# Tuning a nanobody against a Hirschia response regulator

The target was a response regulator receiver protein from Hirschia, and the sequence used may be just one domain of it. The site combined its N-terminal stretch, a loop farther along the chain and an arginine on a strand.

Target sequence: MIEKFEAPKRDPKNQQLLIYSENIELVRMQRDMLKPYGVRNIVSATSPDEMMEQSAVHSMGTILVNGSSRVDPRKIISALRNEEKVRDPFAQVFFVTGSSSAQLINMIVRSGYDGILCLPFSRARLWKTIERMSETQRQFVRVGDYFGPDRRTAPAATPPKTEERRKEELLKKMGQQSQKAG

The binder was a 124-residue nanobody (VHH), numbered here sequentially along the chain rather than by an antibody scheme.

Starting sequence: QVQLVESGGGLVQAGGSLRLSCAASGRTSSTKTMGWFRQAPGKEREFVAAIVVEVGATYYADSVKGRFTISRDNAKNTVYLQMNSLKPEDTAVYYCAATPSRRGLQLPERYQYWGQGTQVTVSS

This is the structural model for those sequences.
């Protein structure tokens, strides 16, 4: 049985926002980037356990997950989509990374993140990405063990595509504007 | 115990609109989902729409998608069904239901609490 949900739209400024990074300086920087836009409710986490504790206490609208080599982003998103572990498994979850290879983008898209933010970015880019997604009607699906944004194509295999075409197609499916080259 | 009271049913011409309300009272904190079902004479009860009340995620039967909108006001413990572009085949008794579950939302057996129903009649 496939369940299809329309995830709620968010109020960009009043939703609960979580910034997760093992690097506290990245948390401080991203919090400071959001100050000019009047974001009222920001909590932070520096470990996956702390992130899950915050997500069980608060109904998160937006989560910024800063990537690291120590924690598998697939495990992070799987936990954040688990309705038994979090108050709101429909949070808009952005993966923040300094890398934008097609392999990484494909893995992030297929794992259930809503979007990717590639460092470096301006405070305006960060805010606009959050604001646009918050006002977008997101469709979620539950299929087998997967719960997250509807990224599905037909079960029949599609022909292989070029690396550049795959990258462009995956970014369009996420409904976000990746940083341009530079 | 949760008590559900529907209101807003009535007679309307095809193409018209109605808004149903379902007020919940009692121990509503354990309720995760509220939904609407309908039953026409001689037919089985069928799913219409559901909302996960804490977060506002919605789910619709294909037959009503694009025409009906389910919404909530958590301060009032009330769920609404806005029905637009009504057709004679929408004629039924509409029931509000509530469940602690977030899965299998189209299945009436998942729902523990039911209202008494409100009649909606759409004339041609």
């Amino acid at each position: 049985m496939i369940e299809k949900f329309e995830a709620p739209k968010r109020d960009p400024k009043n939703q609960q926002l979580l910034i997760y990074s093992e690097n506290i300086e990245l948390v401080r920087m991203q919090r400071d980037m959001l100050k000019p836009y009047g974001v009222r409710n920001i909590v932070s986490a520096t470990s996956p356990d702390e992130m899950m504790e915050q997500s069980a206490v608060h109904s998160m609208g937006t989560i910024l997950v800063n990537g690291s080599s120590r924690v598998d982003p697939r495990k992070i998103i799987s936990a954040l989509r688990n309705e038994e572990k979090v108050r709101d498994p429909f949070a808009q979850v952005f993966f923040v990374t300094g890398s934008s290879s097609a392999q990484l983008i494909n893995m992030i898209v297929r794992s259930g993140y809503d979007g990717i933010l590639c460092l470096p970015f301006s405070r305006a880019r960060l805010w606009k990405t959050i604001e646009r997604m918050s006002e977008t009607q997101r469709q979620f699906v539950r299929v087998g063990d997967y719960f997250g944004p509807d990224r599905r194509t037909a079960p029949a295999a599609t022909p292989p595509k070029t690396e550049e075409r795959r990258k462009e197609e995956l970014l369009k499916k996420m409904g976000q504007q990746s940083q341009k080259a530079g | 115990q949760v008590q559900l009271v529907e209101s807003g049913g009535g007679l309307v011409q095809a193409g018209g609109s109605l808004r149903l309300s379902c007020a919940a009272s009692g121990r509503t904190s354990s309720t995760k989902t509220m939904g609407w079902f309908r039953q026409a004479p001689g037919k089985e009860r069928e799913f219409v729409a559901a909302i996960v009340v804490e977060v506002g995620a919605t789910y619709y039967a294909d037959s009503v998608k694009g025409r009906f909108t389910i919404s909530r006001d958590n301060a009032k413990n009330t769920v609404y069904l806005q029905m637009n572009s009504l057709k004679p085949e929408d004629t039924a008794v509409y029931y509000c239901a509530a469940t602690p579950s977030r899965r299998g939302l189209q299945l009436p057996e998942r729902y523990q609490y039911w209202g008494q129903g409100t009649q909606v009649t759409v004339s041609s």

At the start, the nanobody's CDR2 lay against the target's Lys4, Glu6, Arg87, Asp88 and Phe90, while CDR3 reached Met1, Glu3, Phe5, Glu83, Arg87 and Arg142. A script chose the mutations, applying each to the running best. All structures were computed rather than measured, so every binding effect is a prediction.

## 1. R103G

What R103G produced was much weaker predicted binding. In CDR3, Arg103 had formed a salt bridge with the target's Glu83 and rested against its Arg142, despite their shared charge. With glycine, the nanobody could not be placed reliably, suggesting that this side chain was an anchor. The starting design stayed.

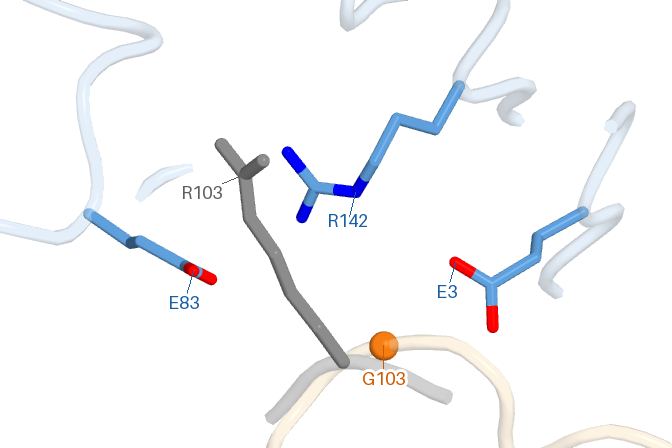
R103G near the target's Glu3, Glu83 and Arg142, with the old side chain gray, the new one orange and target residues blue. Dashes in these pictures mark polar contacts in a single prediction; the text counts only contacts that most of the models share.

## 2. T58V

According to the prediction, T58V bound better than the starting design. Thr58 in CDR2 had shared a backbone hydrogen bond with the target's Glu6. Valine kept it and added packing against that residue, perhaps because a methyl suited Glu6's carbon stem better than a hydroxyl did. The binder's Arg103 also settled against the target's Glu83. This became the running best.

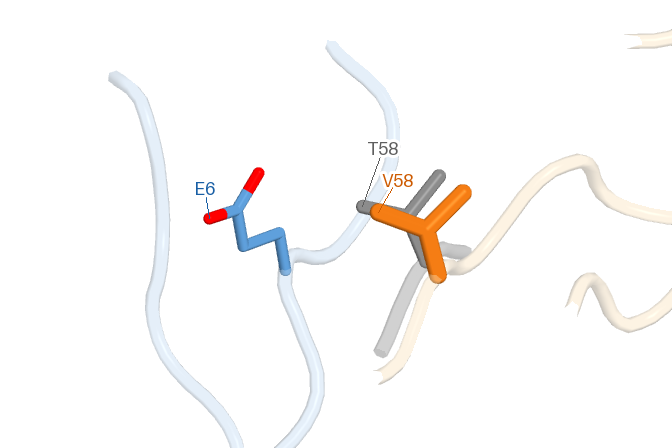
T58V beside the target's Glu6.

## 3. Q106W

The computed verdict on Q106W was a large loss. Gln106 in CDR3 had touched the target's Met1. Tryptophan reached both Met1 and Glu3, while the binder's Tyr59 lost its own contact with Glu3. The bulky ring may have disturbed the fit, but these contacts hardly explain so large a drop.

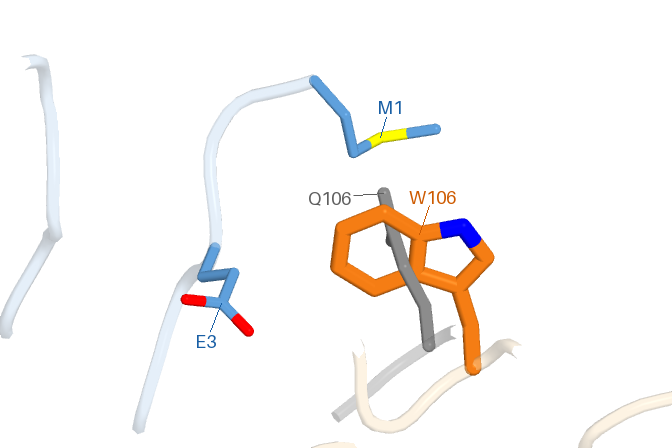
Q106W with the target's Met1 and Glu3.

## 4. E54R

I'd call E54R a setback for predicted binding. Glu54 in CDR2 had made a salt bridge with the target's Arg87. Arginine put a positive charge beside that positive residue, probably trading attraction for repulsion.

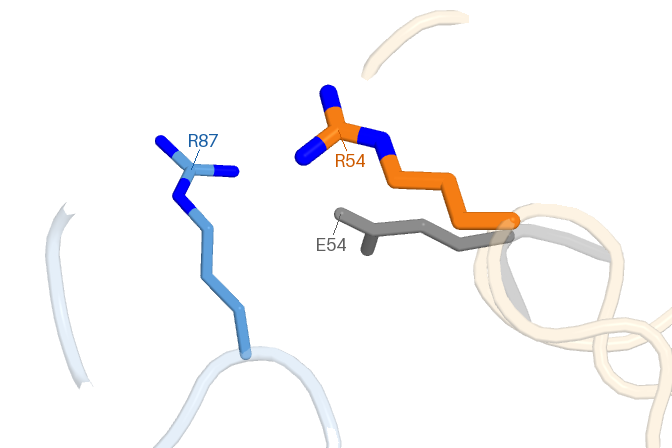
E54R next to the target's Arg87.

## 5. R103H

In the R103H variant, modelled binding was weaker than in the running best. Histidine still leaned on the target's Arg142, but offered its Glu83 a hydrogen bond in place of the salt bridge. A shorter, mostly neutral side chain seemed a poor substitute for arginine.

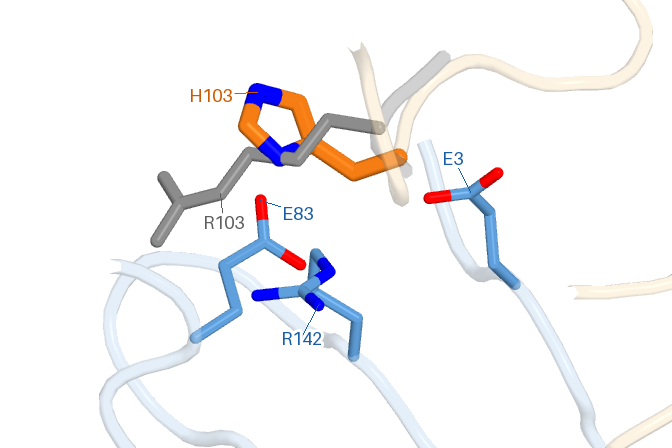
R103H among the target's Glu3, Glu83 and Arg142.

## 6. V55D

V55D produced far weaker predicted binding. Val55 in CDR2 had nestled against the target's Asp88 and Phe90, and with aspartate no dependable arrangement of the complex emerged. The mutation presumably removed useful nonpolar surface while bringing a negative charge close to Asp88.

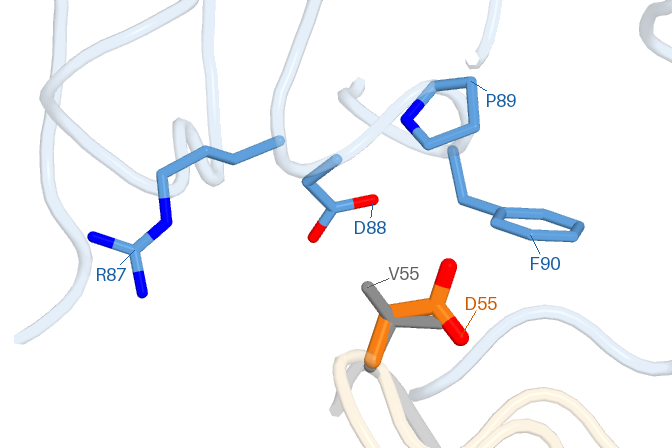
V55D laid onto the earlier design's pose, with the target's Arg87, Asp88, Pro89 and Phe90.

## 7. Y59D

The prediction had Y59D binding worse than the running best. Tyr59 in CDR2 had spread across the target's Glu3, Lys4 and Phe5, whereas aspartate only grazed Lys4. CDR3 loosened too: Arg103 lost its packing with the target's Glu83, Leu105 its backbone hydrogen bond to Glu3, and Gln106 its contact with Met1. A short, charged group apparently could not supply the nonpolar surface this stretch favored.

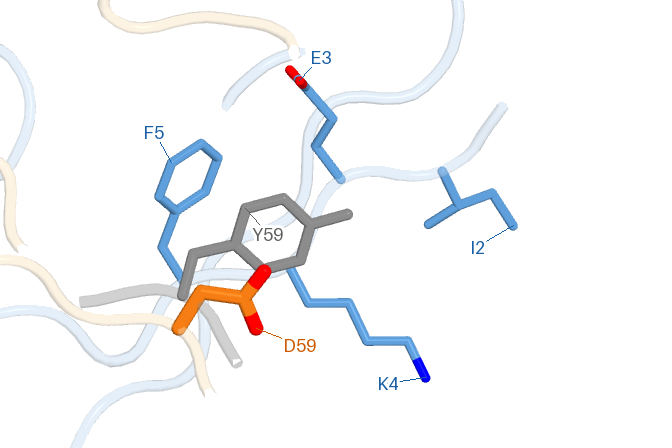
Y59D alongside the target's Ile2, Glu3, Lys4 and Phe5.

## 8. V52I

For V52I, the computed verdict was a gain. Val52 in CDR2 had only brushed the target's Phe5. Isoleucine, one carbon larger, sat against both Phe5 and Phe90, likely filling a hydrophobic gap. It joined T58V in the running best.

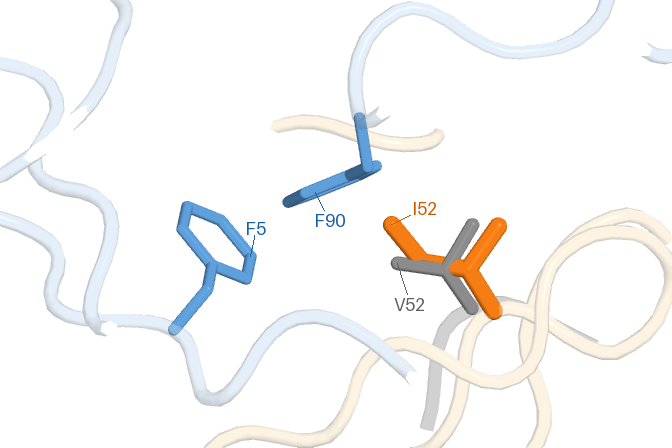
V52I with the target's Phe5 and Phe90.

## 9. R103D

I'd count R103D as a loss for predicted binding. Aspartate kept contact with the target's Arg142 and removed the like-charge pairing there, but replaced the salt bridge to Glu83 with a meeting of negative charges. Complementing Glu83 appeared to matter more than accommodating Arg142.

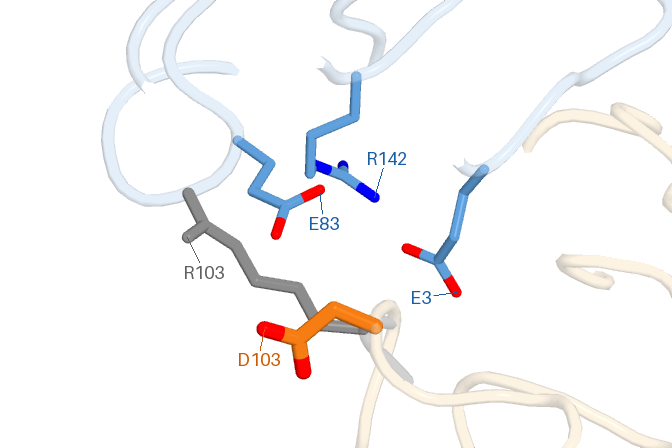
R103D near the target's Glu3, Glu83 and Arg142.

## 10. R103M

With R103M, the modelled grip on the target was weaker than the running best's. Methionine preserved packing with the target's Glu83 and Arg142, and the binder's Arg102 gained hydrogen bonds to the backbone of Glu83 and Val86. Still, the salt bridge was gone, as in every replacement here, which suggests that length alone could not stand in for positive charge.

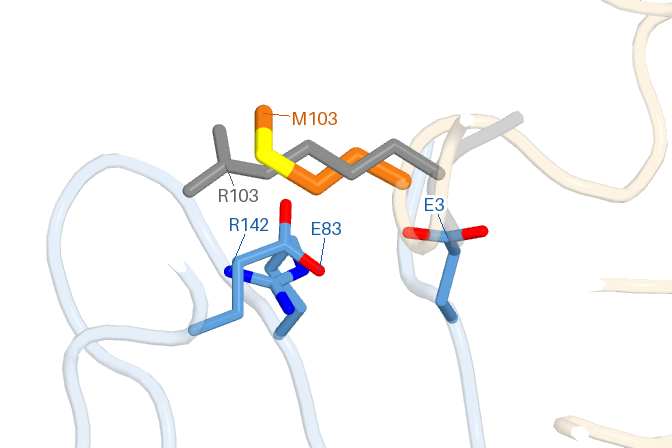
R103M with the target's Glu3, Glu83 and Arg142.

## 11. A57E

What came of A57E was a steep fall in predicted binding. The little methyl of Ala57 in CDR2 had rested on the target's Phe90. Glutamate left the nanobody's position uncertain, plausibly because a long, charged side chain could not fit that snug, nonpolar spot.

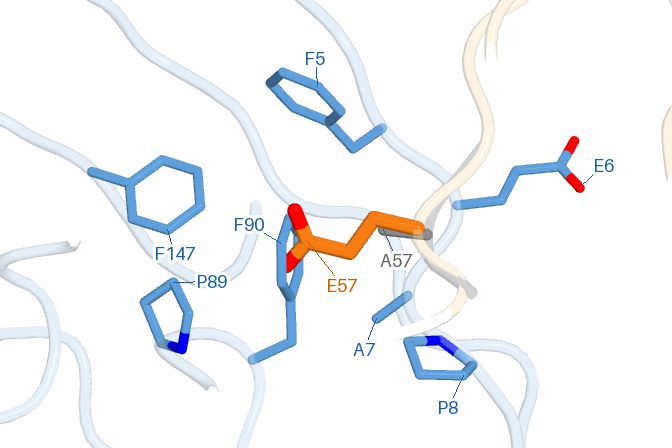
A57E laid onto the earlier design's pose, with the target's Phe5, Glu6, Ala7, Pro8, Pro89, Phe90 and Phe147.

## 12. V55G

According to the prediction, V55G bound far worse than the running best. Glycine removed the side chain that had met the target's Asp88 and Phe90, and no trustworthy binding geometry was found. Since it added no charge, the likely problem shared with aspartate was the loss of valine's nonpolar bulk.

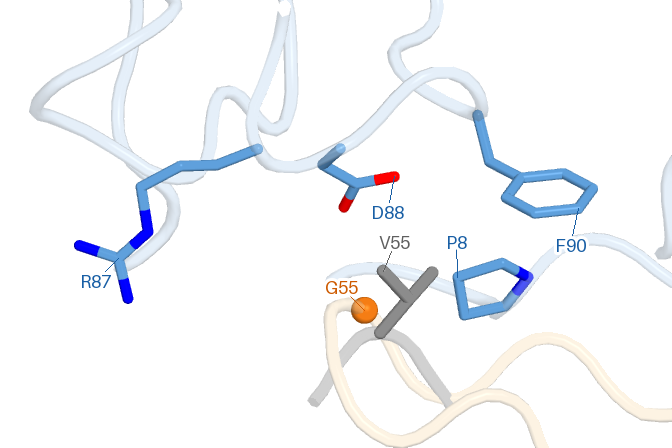
V55G near the target's Pro8, Arg87, Asp88 and Phe90.

## 13. Q106R

The modelled verdict on Q106R was a loss. Arginine gave up glutamine's contact with the target's Met1 and only skimmed Glu3, forming no salt bridge despite the opposite charges. Together with tryptophan, it hinted that larger side chains sat poorly here.

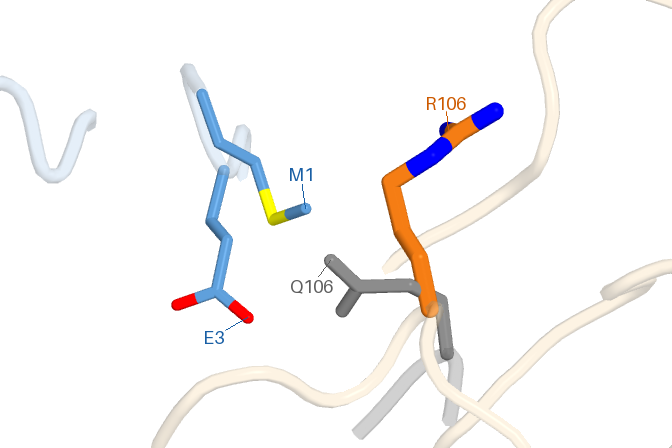
Q106R beside the target's Met1 and Glu3.

## 14. A57V

I'd call A57V a major setback for predicted binding. Where alanine had fitted against the target's Phe90, valine yielded no convincing complex. Because even this modest, uncharged enlargement fared badly, lack of room seems the simplest explanation for both it and glutamate.

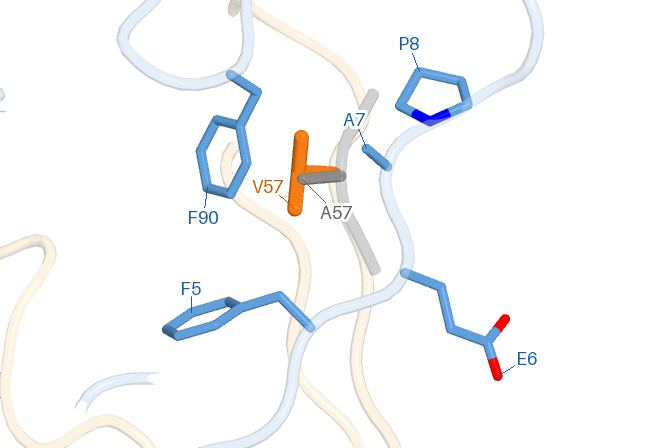
A57V among the target's Phe5, Glu6, Ala7, Pro8 and Phe90.

## 15. I52F

In the I52F variant, predicted binding was about as strong as in the running best. Phenylalanine contacted the target's Phe5 and Phe90, just as isoleucine had. Reaching both rings seemed to be what counted, with no clear bonus for being aromatic. Ile52 stayed.

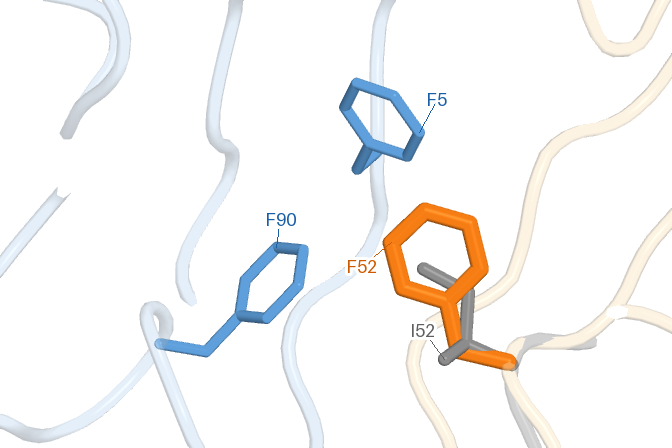
I52F with the target's Phe5 and Phe90.

## 16. E54W

E54W produced weaker computed binding. Tryptophan lost the salt bridge to the target's Arg87 and found no lasting contact in return. Since a neutral replacement also cost something, the attraction itself was probably valuable.

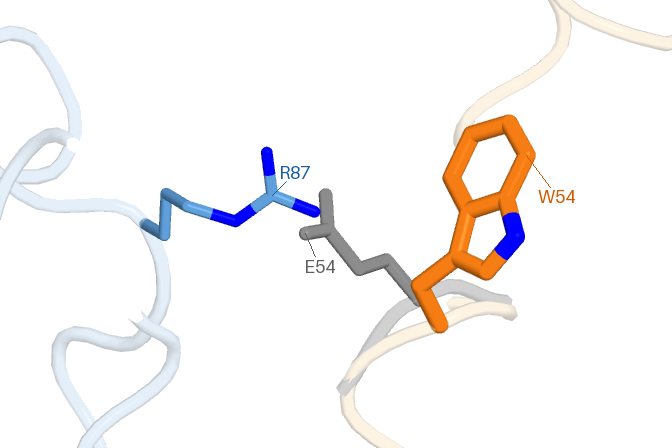
E54W near the target's Arg87.

## 17. Y59L

The prediction had Y59L binding far better than the running best. Leucine dropped tyrosine's contact with the target's Glu3 but kept those with Lys4 and Phe5, and the binder's Gln106 gained a hydrogen bond to the backbone of the target's Ile2. A compact hydrophobic side chain may have kept the packing that aspartate lost while letting CDR3 settle, though the contacts only partly explain so large a gain. Y59L was carried forward.

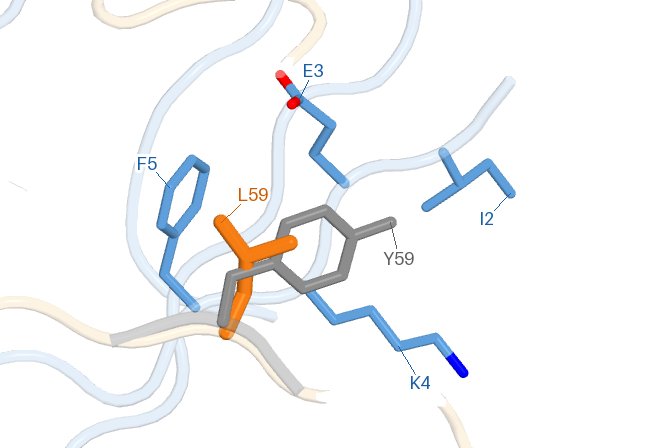
Y59L alongside the target's Ile2, Glu3, Lys4 and Phe5.

## The resulting nanobody

The best design overall combined T58V, V52I and Y59L, all in CDR2. It was predicted to bind far better than the starting nanobody, with a confidently modelled interface.

Final sequence: QVQLVESGGGLVQAGGSLRLSCAASGRTSSTKTMGWFRQAPGKEREFVAAIIVEVGAVLYADSVKGRFTISRDNAKNTVYLQMNSLKPEDTAVYYCAATPSRRGLQLPERYQYWGQGTQVTVSS

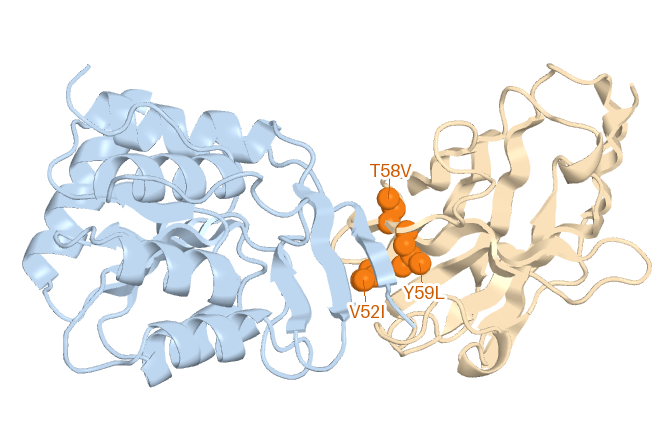
The whole final complex, with the target pale blue, the binder pale orange and side chains that differ from the start shown as orange spheres.

## What this target wants from a binder

The predictions favored closely fitted nonpolar side chains around the target's Phe5 and Phe90. On the binder, that meant isoleucine or phenylalanine at 52, valine at 55, a small alanine at 57 and leucine at 59. Valine suited 58, adding packing to a backbone hydrogen bond with the target's Glu6.

They also favored complementary charges, with the binder's Glu54 facing the target's Arg87 and its Arg103 facing Glu83, even with Arg142 nearby. At the target's N-terminus, the binder's Gln106 was preferred over larger residues. The binder's Tyr60, Arg102, Gly104, Leu105 and Leu107 made contacts too, but were never varied.

The changes to avoid, by these predictions, were giving up either salt bridge, putting glycine at 55 or 103, putting aspartate at 55 or 59, and adding bulk at 57 or 106.